Exploring a nanobody's interface with FliT

The surface that this nanobody covered on FliT, a flagellar protein from Nitrosomonadales, was mostly helical. Methionines, leucines and aromatic side chains lined it, with charged and polar residues scattered among them. Every structure and binding effect described here was computed, not measured.

Target sequence: MESQNLIQEYTALAALMSQMLGAAQQNDWDKVSALEVAYLAKMNQIKVQENTVKLGDALKSQKKVIIQQILADDHAIRSLIHPWMNKLSQLMQPHQSQAMQTKLNNAYRM

Starting nanobody: QVQLQESGGGLVQPGGSLRLSCTASESSSSIKLMGWYRQISGKERELVARIFKARGYTDYSDSVKGRFTITRDNTKNTVYLQMNSLKRGDTAVYYCNAIVRVRGQLIAIWGQGTQVTVSS

Predicted structure:
Amino acid sequence: MESQNLIQEYTALAALMSQMLGAAQQNDWDKVSALEVAYLAKMNQIKVQENTVKLGDALKSQKKVIIQQILADDHAIRSLIHPWMNKLSQLMQPHQSQAMQTKLNNAYRM
Amino acid sequence: QVQLQESGGGLVQPGGSLRLSCTASESSSSIKLMGWYRQISGKERELVARIFKARGYTDYSDSVKGRFTITRDNTKNTVYLQMNSLKRGDTAVYYCNAIVRVRGQLIAIWGQGTQVTVSS
Repeated sequence: MESQNLIQEYTALAALMSQMLGAAQQNDWDKVSALEVAYLAKMNQIKVQENTVKLGDALKSQKKVIIQQILADDHAIRSLIHPWMNKLSQLMQPHQSQAMQTKLNNAYRM
Repeated sequence: QVQLQESGGGLVQPGGSLRLSCTASESSSSIKLMGWYRQISGKERELVARIFKARGYTDYSDSVKGRFTITRDNTKNTVYLQMNSLKRGDTAVYYCNAIVRVRGQLIAIWGQGTQVTVSS
């Protein structure tokens, strides 16, 4: 069913955002960026499919739940970014301790 | 070595606009955080705006929020600061900054600074 395929695509989109959250929790920000490329590509595919597919009420409800999960994970990722930006910005302070420098270098994963 | 090249400063009337540019000499994959700081005469450098590599997440100081916009062009390794509705209190030297990973070490790199003067 084309409608079920669209729901499966939203499910795959949610899986990408969940993987992004997992990477962010591990301070693997390069992996977050790579997953975002895949996320945006899937979003574009979904946008095209939605032009030709109409969902019934049950599938609209499934879509709503999936989108709510995506938004919750997105919010969690954003909640991690701001404190991390503050930590990185400490590298700009001229009197920063050697221990702080080492901690930041070790915490930011490739 | 990563180096930053700034441009776009100048003299502008209150209410006017300027756009600052900062281009990094290395690929964007090594750059984790870029932003703009400013030094108002007699004060310490202060954050204006920054953009994180992941998600393109942006952050602004309260004094510029709604007037300034930071954007990044990853294909050109360039960040821009669009400054609208400029006020006399925005007069400062504006510095581009980047946090980069070089051989496994995070380091801070600064541009040379560009003067922005808001005066009638």

Residues are numbered sequentially along each chain, without an antibody numbering scheme. Each trial modified the working design, meaning the best binder so far, which at first was the starting nanobody.

The first trial combined S29L/R55K/A108D. The binder's Ser29 had no steady contact, its Arg55 formed salt bridges with target Glu36 and Asp74, and its Ala108 rested on target Leu91 and Met92. Introduced into the working design, the set produced a predicted loss in binding and was dropped. Leu29 only grazed the target, Lys55 lost the Glu36 salt bridge, and Asp108 left Leu91. A charge beside hydrophobic residues may have been costly, but no single replacement could be blamed.

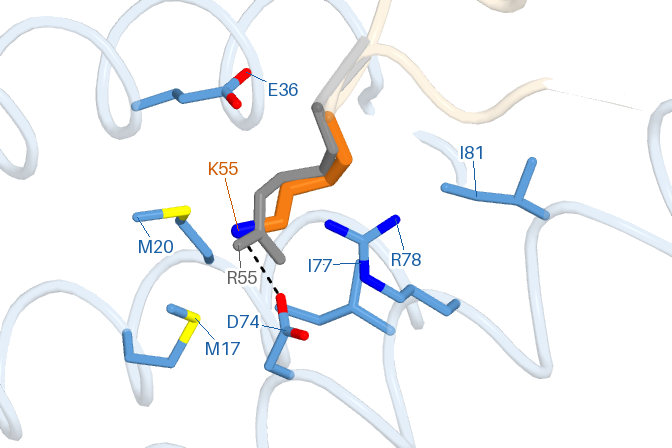
R55K near target Glu36, Asp74 and Arg78, with the old side chain gray, the new one orange and target residues blue. Only one of the repeated predictions is pictured each time, with dashes for its possible hydrogen bonds; the description keeps to bonds found in a majority of the models.

Y57F removed the hydroxyl from a CDR2 tyrosine lying against target Arg78, Ile81 and Met85. This variant was predicted to bind about the same, so Tyr57 stayed. Phenylalanine kept those contacts, suggesting that the ring did the work.

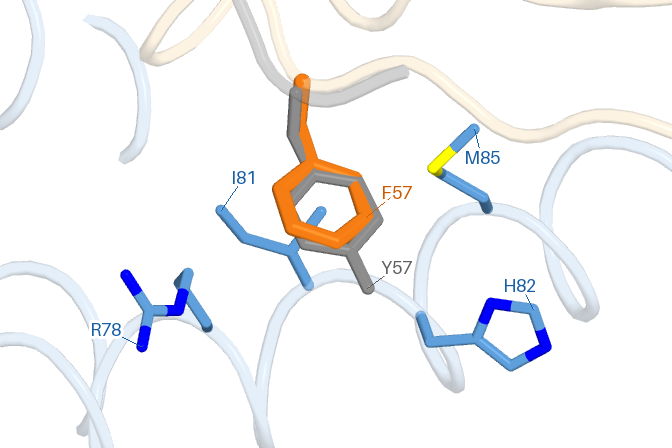
Y57F beside target Arg78, Ile81 and Met85.

R55K was then tried alone, replacing the arginine that paired with target Glu36 and Asp74 and touched Val32 and Ile81. The binder bearing it performed like the working design in the predictions and was not kept. Lysine held on to Asp74 and reached Ile77, though it sat near the like-charged Arg78. The Glu36 salt bridge seemed dispensable, and the earlier loss probably involved S29L or A108D.

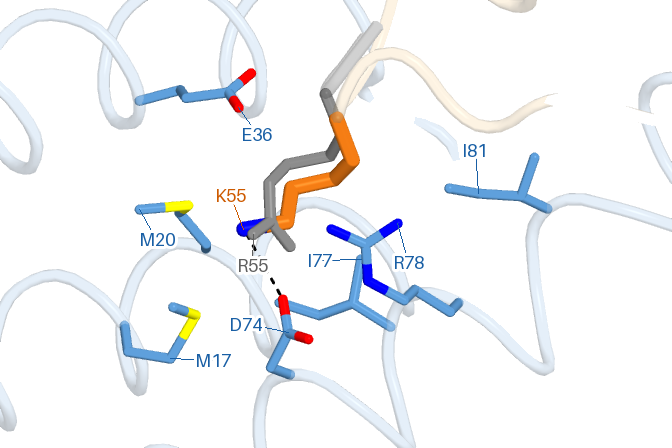
R55K among target Glu36, Asp74, Ile77 and Arg78.

R50A shortened a CDR2 arginine that lay on target Met85 and hydrogen-bonded to its backbone and to Asn86 and Ser89. Taken on its own, it appeared to disfavor predicted binding and was discarded. Alanine hardly reached Met85 and made none of those bonds, which likely explained the loss.

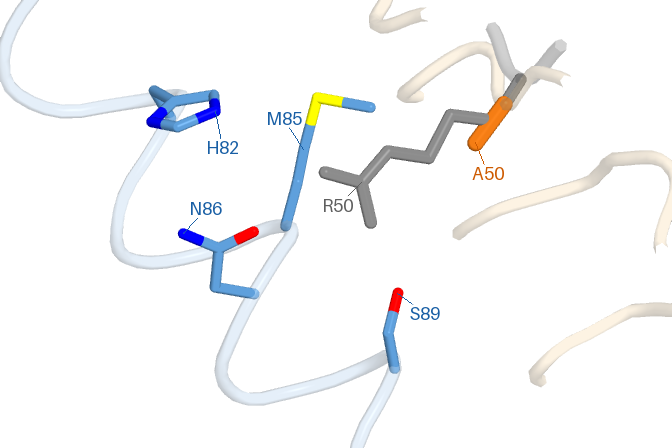
R50A near target Met85, Asn86 and Ser89.

K32D reversed the charge of a CDR1 lysine that formed a salt bridge with target Asp30 and touched Tyr108. Introduced into the working design, it produced a predicted gain and was carried forward. Aspartate gave up the salt bridge but hydrogen-bonded to Tyr108 while still resting against it. The binder already had Lys53 and Arg101 in this area, so easing a cluster of positive charge may have helped.

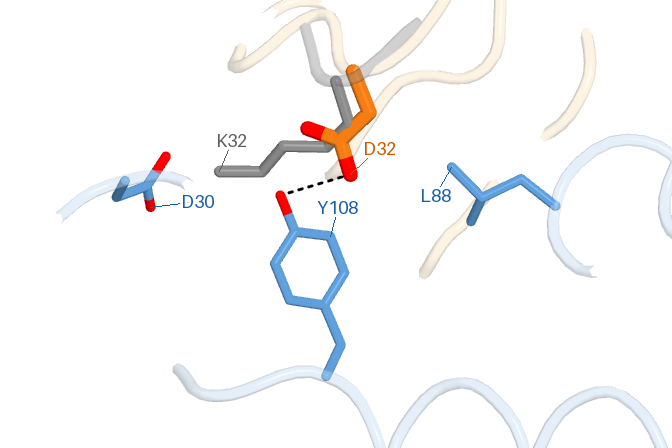
K32D with target Asp30 and Tyr108.

R55F put a ring in place of the arginine that bridged target Glu36 and Asp74 and also lay against Met20, Val32 and Ile81. This variant was predicted to bind better and became the working design. Phenylalanine kept the backbone hydrogen bond to Glu36 and extended the packing to Met17, Ile77 and Arg78. This largely hydrophobic pocket apparently rewarded a ring more than either positive side chain.

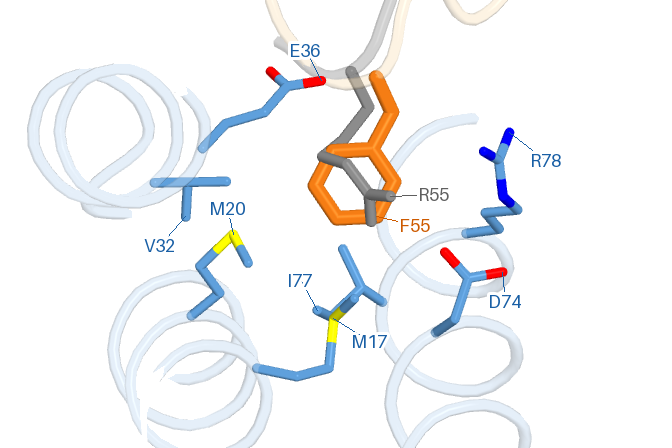
R55F among target Met17, Met20, Val32 and Ile77.

R50K exchanged the arginine that touched target Met85 and bonded to Asn86 and Ser89. The binder bearing it matched the working design in predicted binding, and Arg50 remained. Lysine reproduced those contacts, suggesting that either long, positive hydrogen-bond donor could serve.

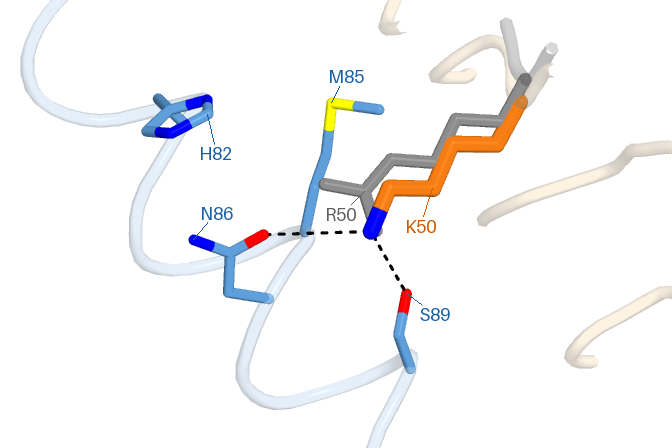
R50K near target Met85, Asn86 and Ser89.

D32R replaced the aspartate that bonded to target Tyr108 while sitting close to the like-charged Asp30. Taken on its own, it appeared to disfavor predicted binding strongly and was rejected. Arginine kept the Tyr108 contacts and restored a salt bridge with Asp30, so the contacts did not explain the loss. As with lysine, positive charge seemed unwelcome here.

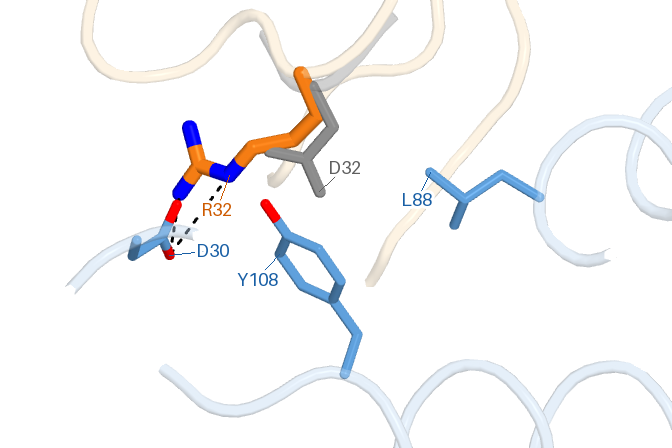
D32R with target Asp30 and Tyr108.

D32E lengthened that same aspartate, the partner of target Tyr108, while keeping its charge. Introduced into the working design, it produced no net change in predicted binding, so Asp32 stayed. Glutamate lost the packing against Tyr108 but kept the hydrogen bond, consistent with charge mattering more than length.

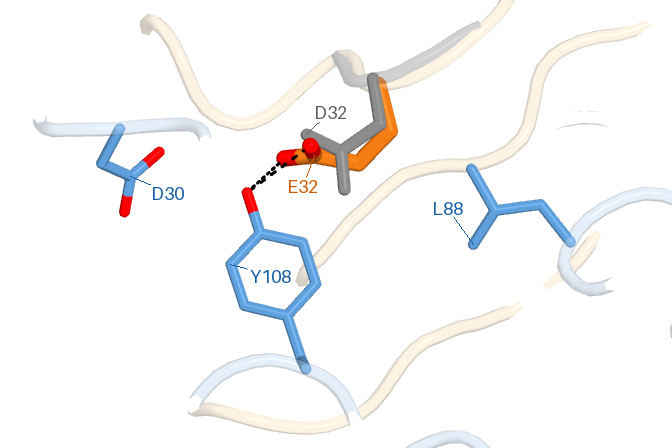
D32E with target Asp30 and Tyr108.

The next trial combined K53G/A54M/L106F. The binder's Lys53 contacted target Trp29, Asp30 and Tyr108, Ala54 only brushed the surface, and Leu106 in CDR3 lay against target Leu88, Leu104 and Tyr108. This variant was predicted to bind worse and was set aside. Met54 reached target Val37 and Leu40, and Phe106 reached Trp84, but Gly53 lost the lysine's contacts and the binder's Asp32 left Tyr108. Those losses may have outweighed the new packing, though the individual effects were not separated.

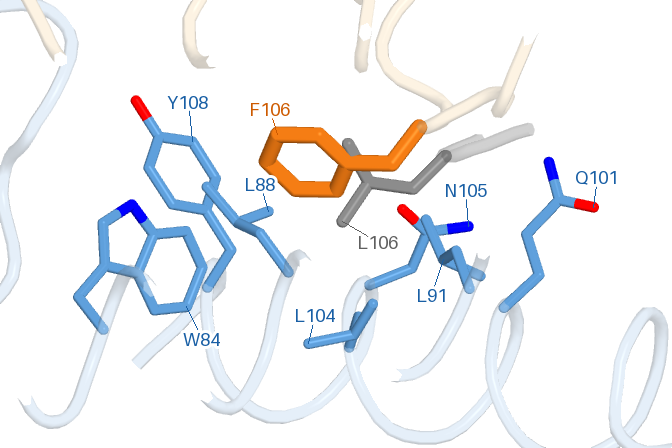
L106F among target Trp84, Leu88, Leu104 and Tyr108.

I99V trimmed a CDR3 isoleucine touching target Leu88, Leu91 and Met92. The binder bearing it was predicted to perform like the working design and was not adopted. Valine touched only Leu88, so the isoleucine's other contacts apparently contributed little.

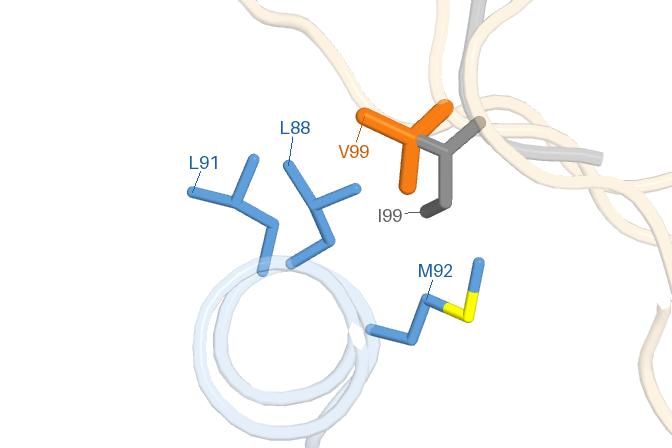
I99V beside target Leu88, Leu91 and Met92.

L106I changed the branching of the leucine that rested on target Leu88, Leu104 and Tyr108. Taken on its own, it appeared neutral for predicted binding, and Leu106 stayed. Isoleucine kept that packing, added Leu91 and moved its backbone hydrogen bond from target Asn105 to Gln101. Either aliphatic shape seemed to fit.

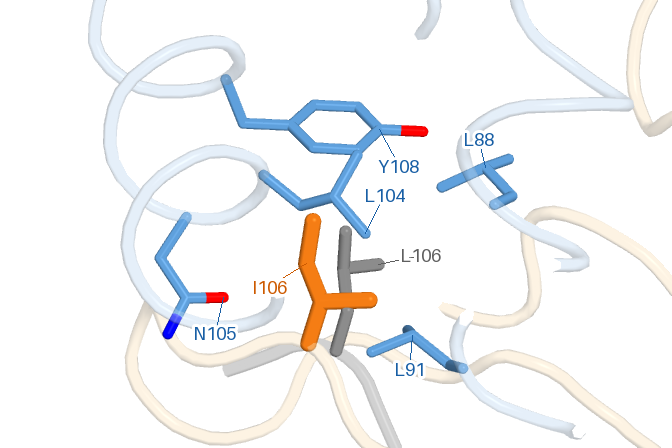
L106I among target Leu88, Leu91, Leu104 and Tyr108.

D59L/N97K/L106F altered the binder's Asp59, which bonded to target His82, its Asn97, which touched Met92, and its Leu106, which lay in the Leu88 patch. Introduced into the working design, the set produced a large predicted loss and was dropped. The binder took a different pose, with Leu59 on target Trp29, Lys97 paired with Asp30, and Phe106 on Ala34 and Val37. A charge beside Met92 might have unsettled the original pose, but no replacement was isolated.

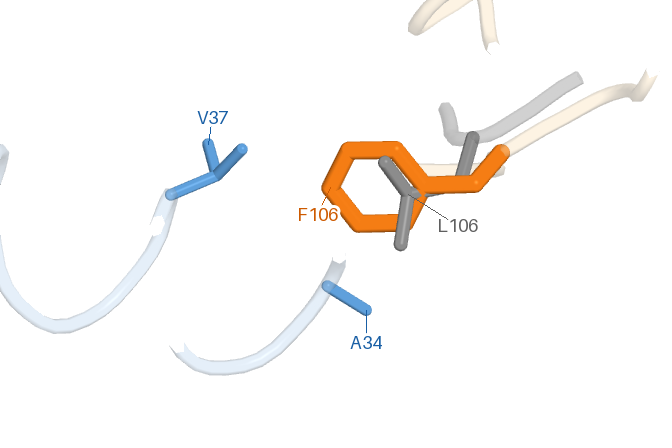
L106F with target Ala34 and Val37, the old binder laid onto the new pose.

F52L/N97T/L106E came next. The binder's Phe52 sat among target Trp29, Ile81, Trp84 and Met85, while Asn97 touched Met92 and Leu106 touched Leu88, Leu104 and Tyr108. This variant was predicted to bind far worse and was discarded. Thr97 still met Met92, but Leu52 kept only Trp84 and Glu106 only Leu88. Thinner packing at both hydrophobic sites was a plausible cause, though the blame could not be divided.

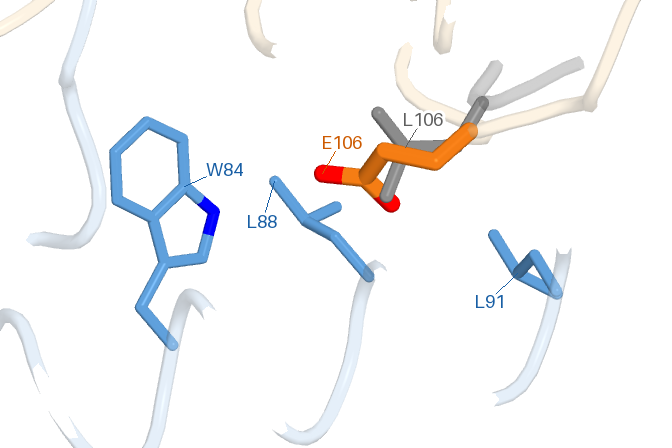
L106E near target Trp84, Leu88 and Leu91, the old binder laid onto the new pose.

K53R/G56E/A108V changed the binder's Lys53, which contacted target Trp29, Asp30 and Tyr108, its Gly56, which grazed Glu36, and its Ala108, which rested on Leu91 and Met92. The binder bearing them outperformed the working design in the predictions and took its place. Arg53 kept Trp29 and the Asp30 salt bridge, and traded the Tyr108 hydrogen bond for one to Ser33. Glu56 made no steady contact, and Val108 touched only Leu91. Arginine's broad polar tip may have helped, but the gain belonged to the set.

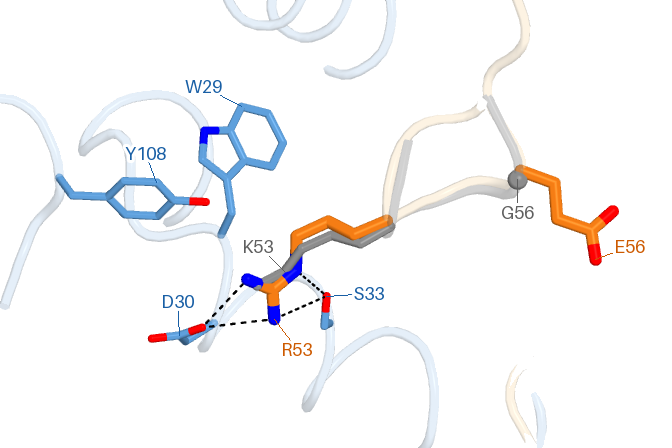
K53R and G56E with target Trp29, Asp30, Ser33 and Tyr108.

F52W enlarged the ring nestled among target Trp29, Ile81, Trp84 and Met85. Taken on its own, it appeared strongly unfavorable for predicted binding and was rejected. Tryptophan kept those neighbors and added Leu88, while the binder's Arg53 lost its packing on Asp30. The contacts offered little explanation, though the larger ring may have crowded the site.

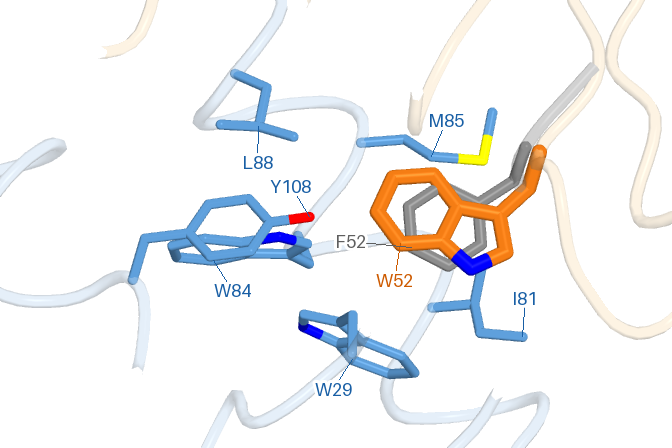
F52W among target Trp29, Ile81, Trp84, Met85 and Leu88.

D32E was tried again in the updated binder, where Asp32 still bonded to and rested on target Tyr108. Introduced into the working design, it produced no net predicted change and was not kept. Glutamate preserved both interactions, again suggesting that either acid would do.

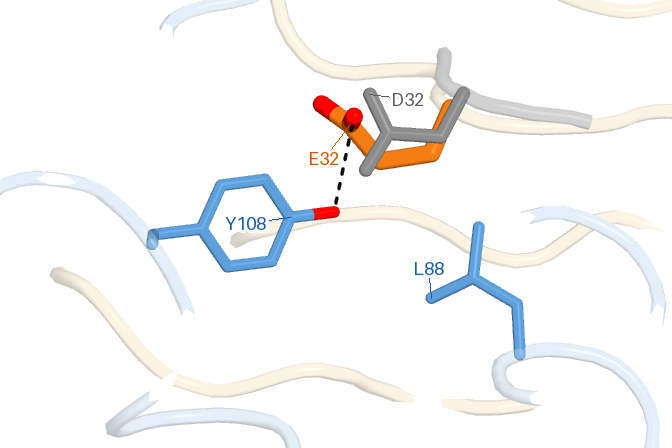
D32E with target Leu88 and Tyr108.

F52Y added a hydroxyl to the ring surrounded by target Trp29, Ile81, Trp84 and Met85. This variant was predicted to bind far worse, so Phe52 stayed. Tyrosine kept the packing and even hydrogen-bonded to Trp84. Together with the tryptophan result, this suggested a snug site with little tolerance for extra bulk or polar atoms.

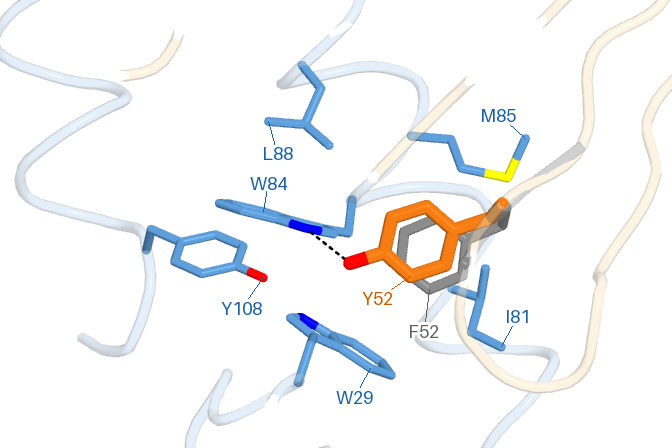
F52Y among target Trp29, Ile81, Trp84 and Met85.

R50F swapped a ring for the arginine that lay on target Met85 and bonded to Asn86 and Ser89. The binder bearing it fell far below the working design in predicted binding and was dropped. Phenylalanine still touched Met85 but, like alanine, lost the hydrogen bonds that lysine had preserved. Bulk apparently could not substitute for them.

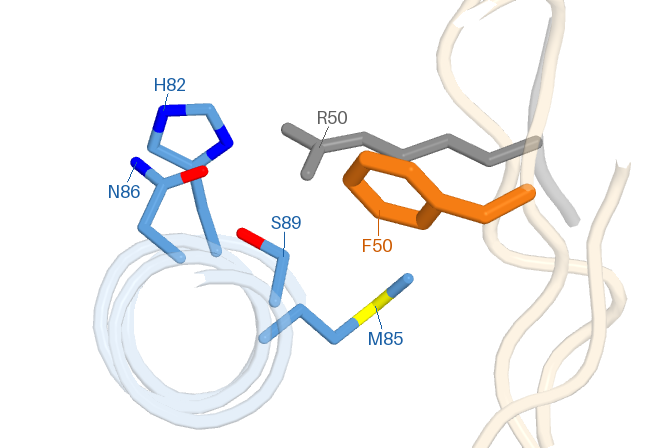
R50F near target Met85, Asn86 and Ser89.

The best design overall carried K32D/K53R/R55F/G56E/A108V. It had a confidently modelled interface and was predicted to bind far better than the starting nanobody.

Final nanobody: QVQLQESGGGLVQPGGSLRLSCTASESSSSIDLMGWYRQISGKERELVARIFRAFEYTDYSDSVKGRFTITRDNTKNTVYLQMNSLKRGDTAVYYCNAIVRVRGQLIVIWGQGTQVTVSS

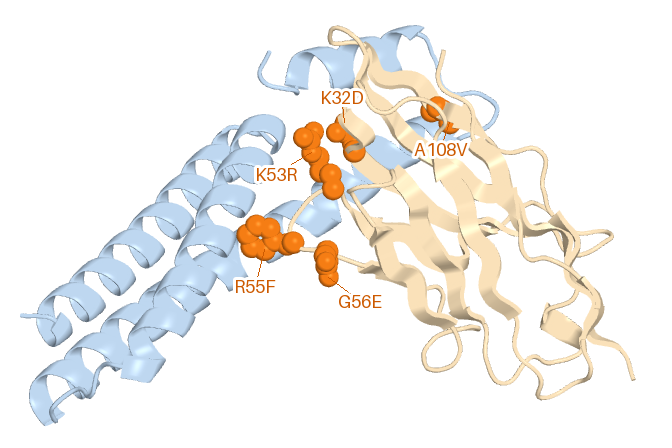
The whole final complex, with the target pale blue, the binder pale orange and side chains that differ from the start as orange spheres.

Against this target, the predictions favored an interface centered on CDR2. They preferred phenylalanine at binder position 52, among target Trp29, Ile81, Trp84 and Met85, and at position 55, in the pocket of Met17, Met20 and Ile77. Position 50 did best with arginine or lysine reaching target Asn86 and Ser89, and position 57 accepted tyrosine or phenylalanine. In CDR1, position 32 favored an acid bonded to target Tyr108. Arg53 facing target Asp30 and Ser33 was also favored, but only tested alongside Glu56 and Val108. In CDR3, aliphatic side chains at positions 99 and 106 suited the target's patch around Leu88, with some freedom of shape.

The predictions argued against positive charge at binder position 32, tyrosine or tryptophan at 52, and alanine or phenylalanine at 50. Charges at 97, 106 or 108 also looked risky, though they appeared only in combinations. Salt bridges alone were a poor guide, since the replacements at both 32 and 55 gave them up and improved predicted binding.